# Antibody Fv mutations at the surface of a HicA toxin

An arginine on a strand, with another two positions along, marks this site on a bacterial type II toxin-antitoxin system HicA family toxin. All structures and binding effects here are computed, with no experimental measurements behind them.

Target sequence: MSAGLPAITGPELIKLLKKDGWEERGNRATHGISLTKTLPNGRTRTTIIPTKSRSLPTGTLKAILSSKQTGLGREGFQELLNRG

Starting Fv: VH: EVQLQESGPSLVKPSQTLSLTCSVTGDSVTSHYQSWIRKFPGNKLEYMGYINTKGGTNYHPSLKSRISITRDTSKNQYYLQLNSVTTEDTATYYCASGGLKVWGAGTTVTVSS VL: DIVLTQSPATLSVTPGDSVSLSCRASQSVRAELHWYQQKSHESPRLLIKYAEELQSGIPSRFSGSGSGTDFTLSINSVETEDFGMYFCQQILRLPITFGGGTKLEIK

Predicted starting complex, target first:
Amino acid sequence: MSAGLPAITGPELIKLLKKDGWEERGNRATHGISLTKTLPNGRTRTTIIPTKSRSLPTGTLKAILSSKQTGLGREGFQELLNRG
Amino acid sequence: EVQLQESGPSLVKPSQTLSLTCSVTGDSVTSHYQSWIRKFPGNKLEYMGYINTKGGTNYHPSLKSRISITRDTSKNQYYLQLNSVTTEDTATYYCASGGLKVWGAGTTVTVSS
Amino acid sequence: DIVLTQSPATLSVTPGDSVSLSCRASQSVRAELHWYQQKSHESPRLLIKYAEELQSGIPSRFSGSGSGTDFTLSINSVETEDFGMYFCQQILRLPITFGGGTKLEIK
Repeated sequence: MSAGLPAITGPELIKLLKKDGWEERGNRATHGISLTKTLPNGRTRTTIIPTKSRSLPTGTLKAILSSKQTGLGREGFQELLNRG
Repeated sequence: EVQLQESGPSLVKPSQTLSLTCSVTGDSVTSHYQSWIRKFPGNKLEYMGYINTKGGTNYHPSLKSRISITRDTSKNQYYLQLNSVTTEDTATYYCASGGLKVWGAGTTVTVSS
Repeated sequence: DIVLTQSPATLSVTPGDSVSLSCRASQSVRAELHWYQQKSHESPRLLIKYAEELQSGIPSRFSGSGSGTDFTLSINSVETEDFGMYFCQQILRLPITFGGGTKLEIK
């Protein structure tokens, strides 16, 4: 990839994550919607996605993609975008 | 502190069924995914499969026709059954829990006539 | 199946050397890669989860990096207790698979 992270809104990212097996957890978090995914080894990853209509700030998107949250990274994010 | 201990035969004849037990202490056998892994001569590891917290199982495709992983919650144990063994099943067998965070000591099983 | 290729197969070093061990995946495993150490006559020990997350109780001389297909385990200033086998493992896709291992041995 020759460019930085593509722009995306919170609602758009939630839609992509749900296609990747992420599930919405009950109540809204203070700063957005909480999503979780259970990995093949039984561990659950969690992320919180802001739901404002504008594109996510780059720092927020990087944190969501980081190994501490989704673990997607730039490559995983691009894979989800390519799937549609 | 969670601890795991394998038990079972060290020698099994070809075509027989290998049966191993993993005894779990310090936590319930239903609290985590419970796995079986084996290490072949030559230091190759194979993830054989797991039983999840709800009793669902998943097996390595190469073993699917002859492997079974089960559990007994009243004994706090889970089990490996591998049918129709050959000498290629000779390995050290490990039980492991919590995404392989905790491992048993391993038990060496030789398949030989 | 996702194949993990570890290199080198054997690495001979003197205590105090710094080393890097490679794990390459046949297709992207994102960040879903763990590293294990296995010393002689012991069970495997989890060192690093999710490519970079050092486990509690593991010395800080160990670190991990990488994502996608290329991963590295680094040991800064090898100590005598570090000799043994090192395995990577991917947990993104079933079946869960291990690399073939790197043996770290004294020169």

Numbering is sequential along each chain. Each candidate is built on and compared with the baseline, the best design so far.

## The light-chain loops and target P40 and D20

The first candidate changes light-chain Q to D at position 55 (CDR-L2) and L to M at position 92 (CDR-L3), and is predicted to improve binding. The starting Fv has no reliable docking position. Now M92 grazes target P40 and D55 touches nothing consistently, which hardly explains the gain. Both mutations enter the baseline.

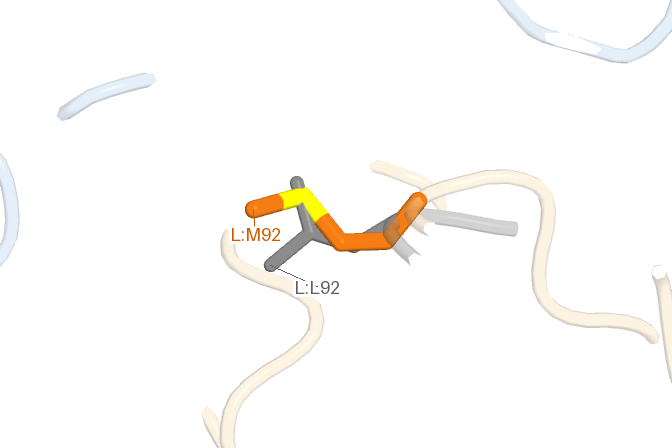
Light-chain L to M at position 92, with the old side chain gray and the new one orange; target residues, blue in these close-ups, are too distant to appear. These views use one predicted model apiece and draw its polar contacts as dashes; a bond that most other predictions lack is treated as absent in the text.

With light-chain R to H at position 30 (CDR-L1) and M to I at position 92, predicted affinity is much lower. Baseline R30 forms a salt bridge with target D20 and rests against L72, despite the nearby positive charges of target K37 and R83. The shorter, mostly neutral histidine probably cannot replace that bridge. The candidate has no dependable pose, though losing M92 may also contribute.

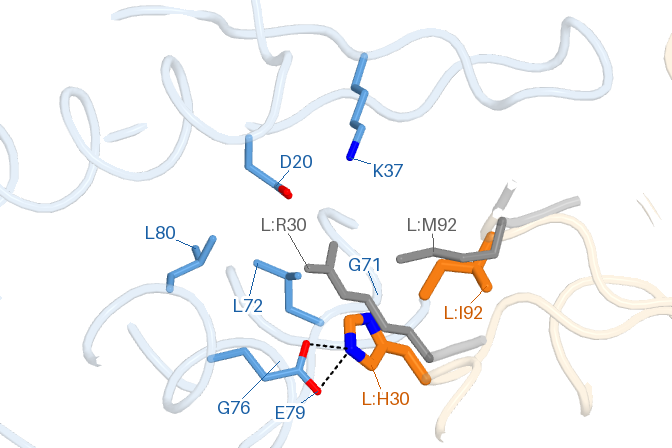
Light-chain R to H at position 30 and M to I at position 92, with target D20, K37 and L72.

Heavy-chain Y to E at position 50 (CDR-H2), paired with light-chain R to G at position 30, is predicted to impair binding severely. Heavy-chain Y50 only brushes target P40, whereas glycine removes the side chain that reaches target D20 and L72. That seems the likelier cause of the uncertain docking.

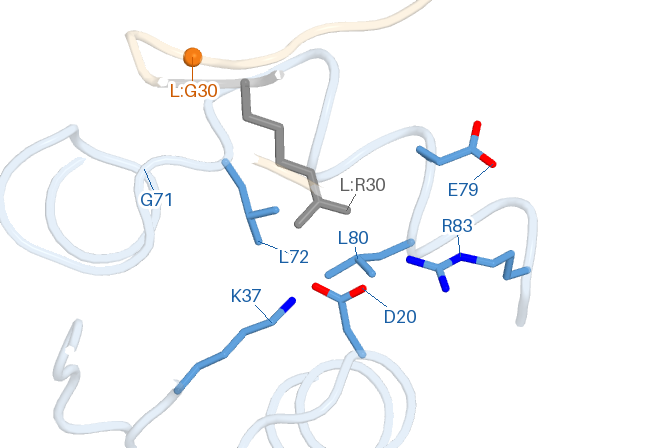
Light-chain R to G at position 30, with target D20, L72 and R83.

## The target surface from K37 to R45

A candidate with heavy-chain Y to S at position 33 (CDR-H1) and light-chain Y to W at position 50 (CDR-L2) comes out far behind in the prediction. In the baseline, Y33 lies against target N41 and G42, and light-chain Y50 against target L39, R43 and R45. Serine offers less surface and tryptophan may crowd the strand, but no clear pose emerges to test either idea.

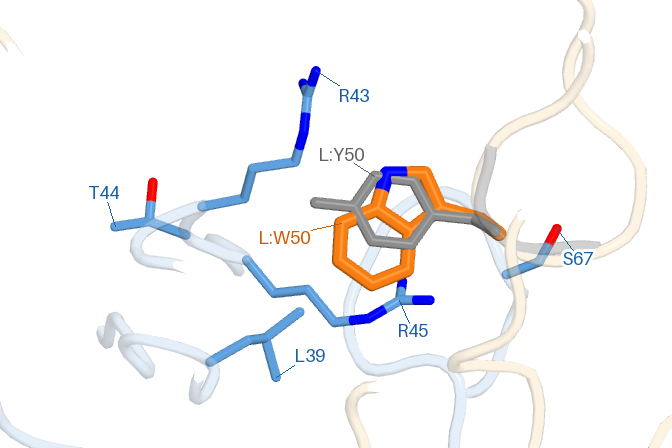
Light-chain Y to W at position 50, overlaid on the baseline pose, with target L39, R43 and R45.

Combining heavy-chain Y to S at position 33 with light-chain R to K at position 30 and I to F at position 91 (CDR-L3) sharply lowers predicted affinity. Lysine keeps the charge but lacks arginine's reach, and phenylalanine adds bulk where I91 meets target L39 and N41. The pose is unresolved, and no mutation can be singled out.

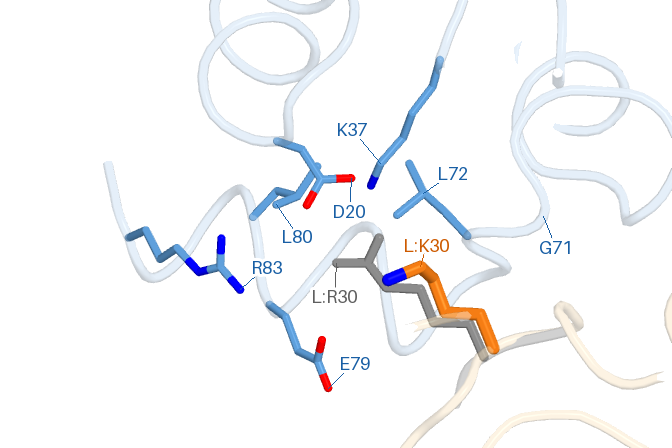
Light-chain R to K at position 30, overlaid on the baseline pose, with target D20, K37 and L72.

Heavy-chain Y to R at position 50, together with light-chain R to H at position 30, also falls far behind in the prediction. Histidine again accompanies unreliable docking, this time with light-chain M92 intact. This strengthens the case for the bridge to target D20, although a new charge beside target P40 could also hurt.

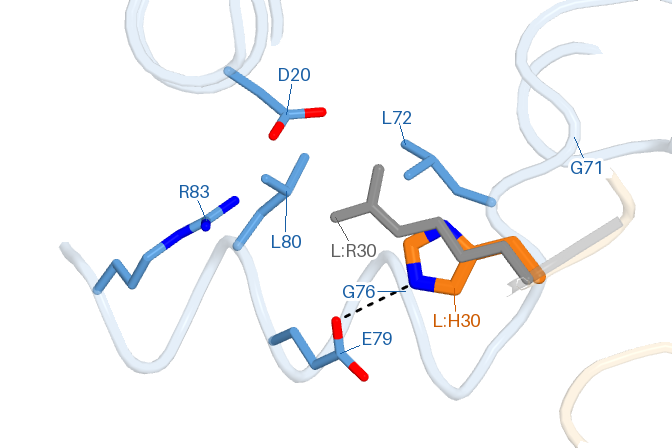
Light-chain R to H at position 30, with target D20, L72 and R83.

In CDR-L3, light-chain R to E at position 93 and I to F at position 96 are predicted to impair binding. Baseline R93 skims target P40, while I96 sits against P40 and N41. The larger ring may fit this loop poorly, but the candidate's placement is too uncertain to tell.

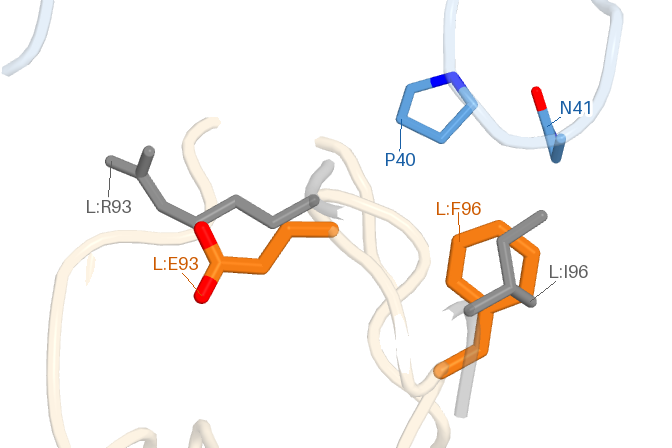
Light-chain R to E at position 93 and I to F at position 96, with target P40 and N41.

## Target R43 and the S66 to G73 segment

Predicted affinity is higher with light-chain A to M at position 31 (CDR-L1) and I to D at position 91. Alanine scarcely reaches target R45, S67 and G71, whereas methionine settles against S67 and G71. D91 trades hydrophobic contact with target L39 for a hydrogen bond to N41 and a salt bridge with R43, chemistry that suits this polar, basic patch.

Light-chain H34 also gains a hydrogen bond to target R43, and light-chain K49 no longer holds a like charge near it. Both mutations join the baseline, their separate contributions unknown.

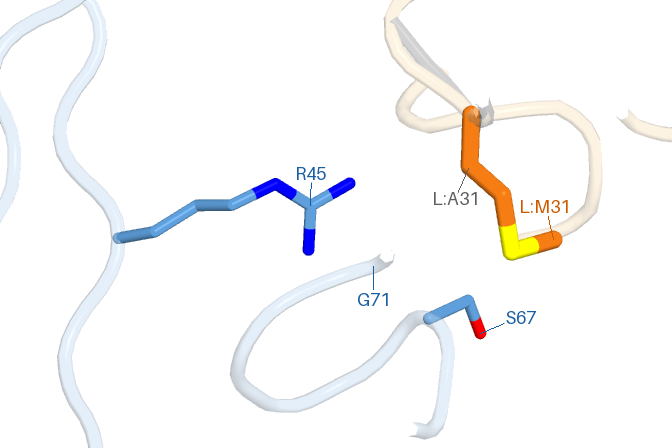
Light-chain A to M at position 31, with target R45, S67 and G71.

Light-chain Y to F at position 50 and E to F at position 53 (CDR-L2) leave predicted affinity about unchanged. F50 keeps the tyrosine's packing against target R43 and R45, suggesting that the hydroxyl is dispensable in this pose. F53 covers target S67 and K68 more fully than glutamate does, without evident benefit. Neither is retained.

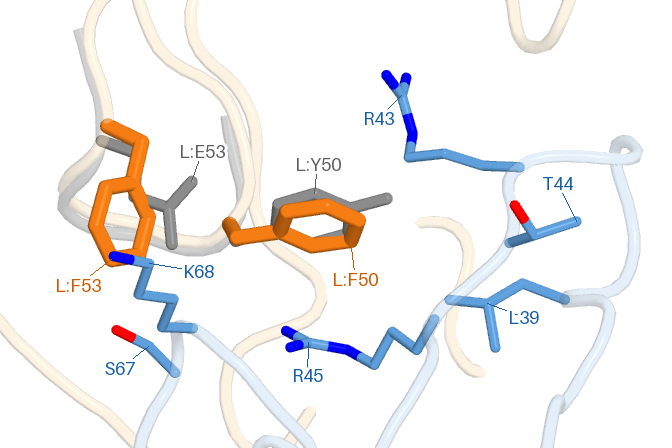
Light-chain Y to F at position 50 and E to F at position 53, with target R43, R45, S67 and K68.

Heavy-chain G to E at position 99 (CDR-H3), with light-chain R to N at position 30 and H to E at position 34 (CDR-L1), is predicted to impair binding greatly. E99 replaces a backbone hydrogen bond to target R43 with a salt bridge, and light-chain E32 gains a bridge there too. However, E34 loses the histidine's hydrogen bond to R43, and N30 still touches target L72 but gives up bridges to D20 and E79. Extra acid around R43 apparently cannot offset these losses.

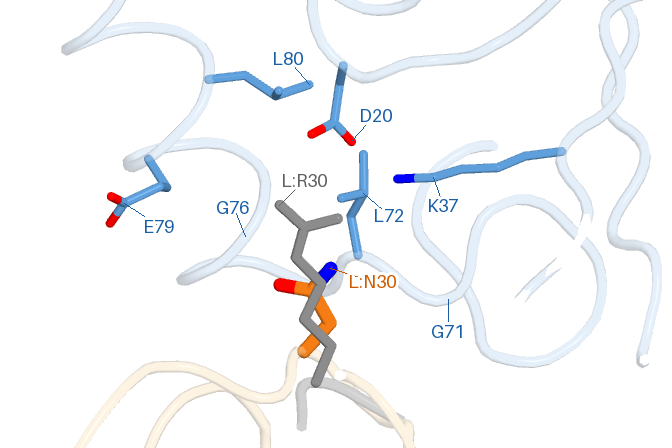
Light-chain R to N at position 30, with target D20, L72 and E79.

Changing light-chain E to M at position 32 (CDR-L1), Y to I at position 50 and D to G at position 91 makes predicted affinity much lower. The candidate gives up the E32 bridge to target R45, the D91 bridge to R43 and the ring lying against both arginines. Its docking becomes uncertain, plausibly because so much complementary chemistry goes at once.

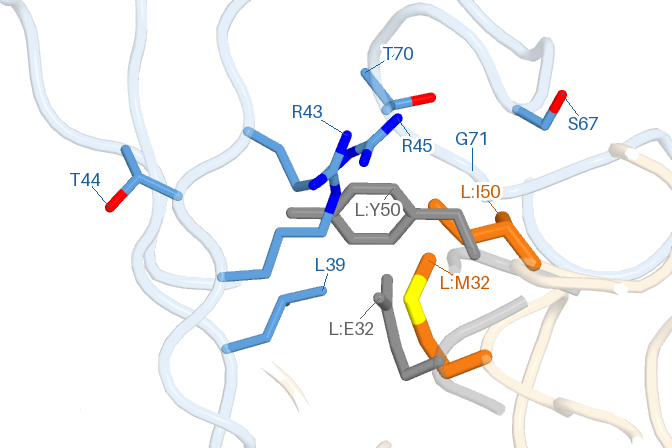
Light-chain E to M at position 32 and Y to I at position 50, with target L39, R43 and R45.

## The P40 loop and the CDR-L1 contacts

Heavy-chain Y to Q at position 33 and light-chain R to Y at position 93 come out ahead in the prediction. Q33 gives up the tyrosine's contacts with target N41 and G42. Y93 packs against target P40, which the arginine hardly reached, and aromatic rings generally pair well with proline.

The pose also shifts. Light-chain M31 extends to target S66 and L72, and light-chain Y50 hydrogen bonds to target R43 in place of light-chain H34 and heavy-chain G99. Light-chain R30 loses its bridge to target E79 but keeps D20. The gain may reflect this whole rearrangement, and both mutations pass into the baseline.

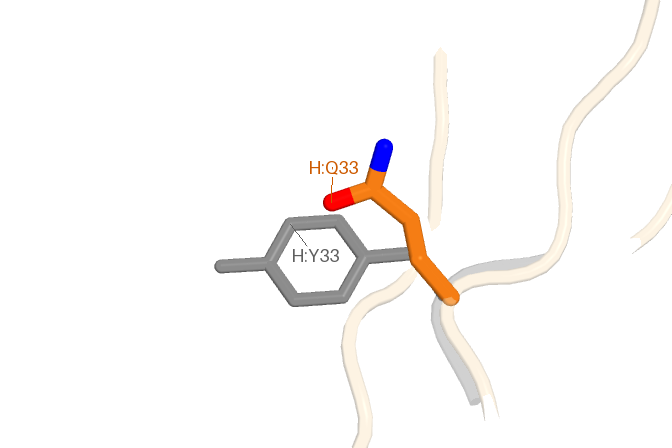
Heavy-chain Y to Q at position 33, with the previous binder overlaid on the new pose and no target residue near enough to draw.

Light-chain E to D at position 32 and E to L at position 52 (CDR-L2) make little difference to predicted binding. The shorter D32 keeps target L39 and the R45 bridge but loses R43, while L52 touches target S67 without the glutamate's hydrogen bonds. In a shifted pose, light-chain M31 loses contacts and heavy-chain Q33 gains hydrogen bonds to the backbone of target P40 and N41, perhaps compensating. The baseline stands.

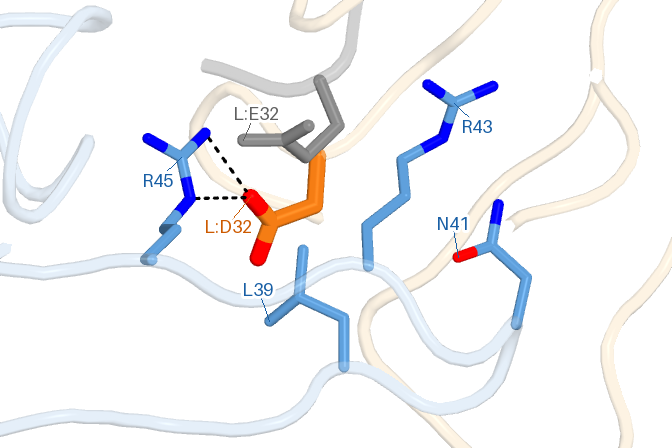
Light-chain E to D at position 32, with target L39, R43 and R45.

When light-chain M to L at position 31 accompanies E to D at position 32, predicted affinity is far lower. Leucine still lies along target S66, S67, G71 and L72 and adds G73, but the backbone hydrogen bond to G71 disappears. D32 keeps only its bridge to target R45. Light-chain Y50 leaves target R43, and light-chain E52 loses its hydrogen bonds to target S67. Because D32 is tolerated in the preceding candidate, the branched leucine is the likelier cause, although it is not tested alone.

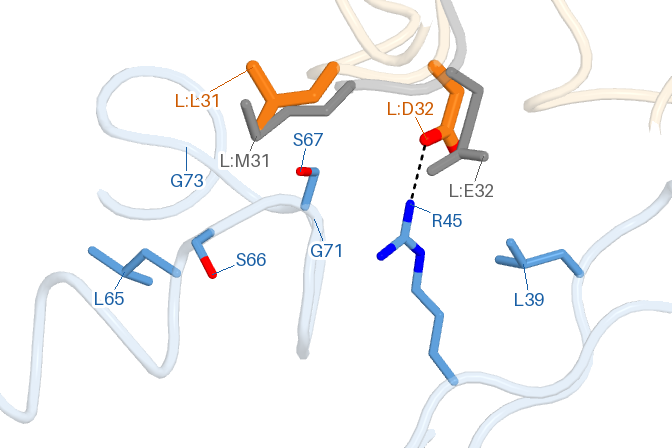
Light-chain M to L at position 31 and E to D at position 32, with target R45, S67 and G71.

## The CDR-H2, CDR-H3 and CDR-L3 loops

Heavy-chain N to D at position 52 (CDR-H2) and L to T at position 100 (CDR-H3), with light-chain L to N at position 94 (CDR-L3), are predicted to improve binding. None of these positions contacts the target consistently before or after, so the contacts leave the gain unexplained. All three are kept.

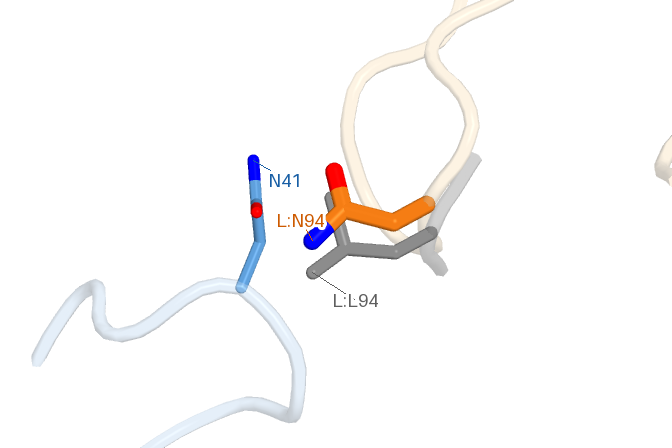
Light-chain L to N at position 94, with target N41.

## The resulting interface

This last candidate is the best overall, with a confidently modelled interface and far higher predicted affinity than the start.

Final Fv: VH: EVQLQESGPSLVKPSQTLSLTCSVTGDSVTSHQQSWIRKFPGNKLEYMGYIDTKGGTNYHPSLKSRISITRDTSKNQYYLQLNSVTTEDTATYYCASGGTKVWGAGTTVTVSS VL: DIVLTQSPATLSVTPGDSVSLSCRASQSVRMELHWYQQKSHESPRLLIKYAEELDSGIPSRFSGSGSGTDFTLSINSVETEDFGMYFCQQDMYNPITFGGGTKLEIK

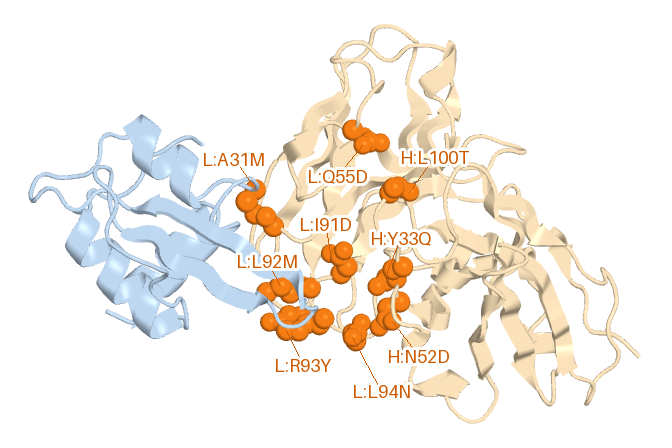
The final complex, with the target pale blue, the binder pale orange and side chains that differ from the start as orange spheres.

The predictions favor an interface carried by the light chain. They favor arginine at position 30 to reach target D20, and a flexible methionine at 31 along the target S66 to L72 segment. Target R43 and R45 suit an acid at light-chain 32 and an aromatic ring at 50.

On the target's P40 loop, the favored light-chain residues are D91 and M92, which hydrogen bond to N41 through the backbone, and Y93, which packs with M92 against the proline. Light-chain E52 and E53 supply polar contacts to target S67 and K68 but appear replaceable. The light-chain framework residue S67 adds hydrogen bonds to target R74 and E75.

The predictions argue against replacing light-chain R30, putting leucine at 31, enlarging the ring at 50, or removing the acids and ring facing the target arginines together. Each warning rests on combined mutations, and the one for R30 recurs most consistently.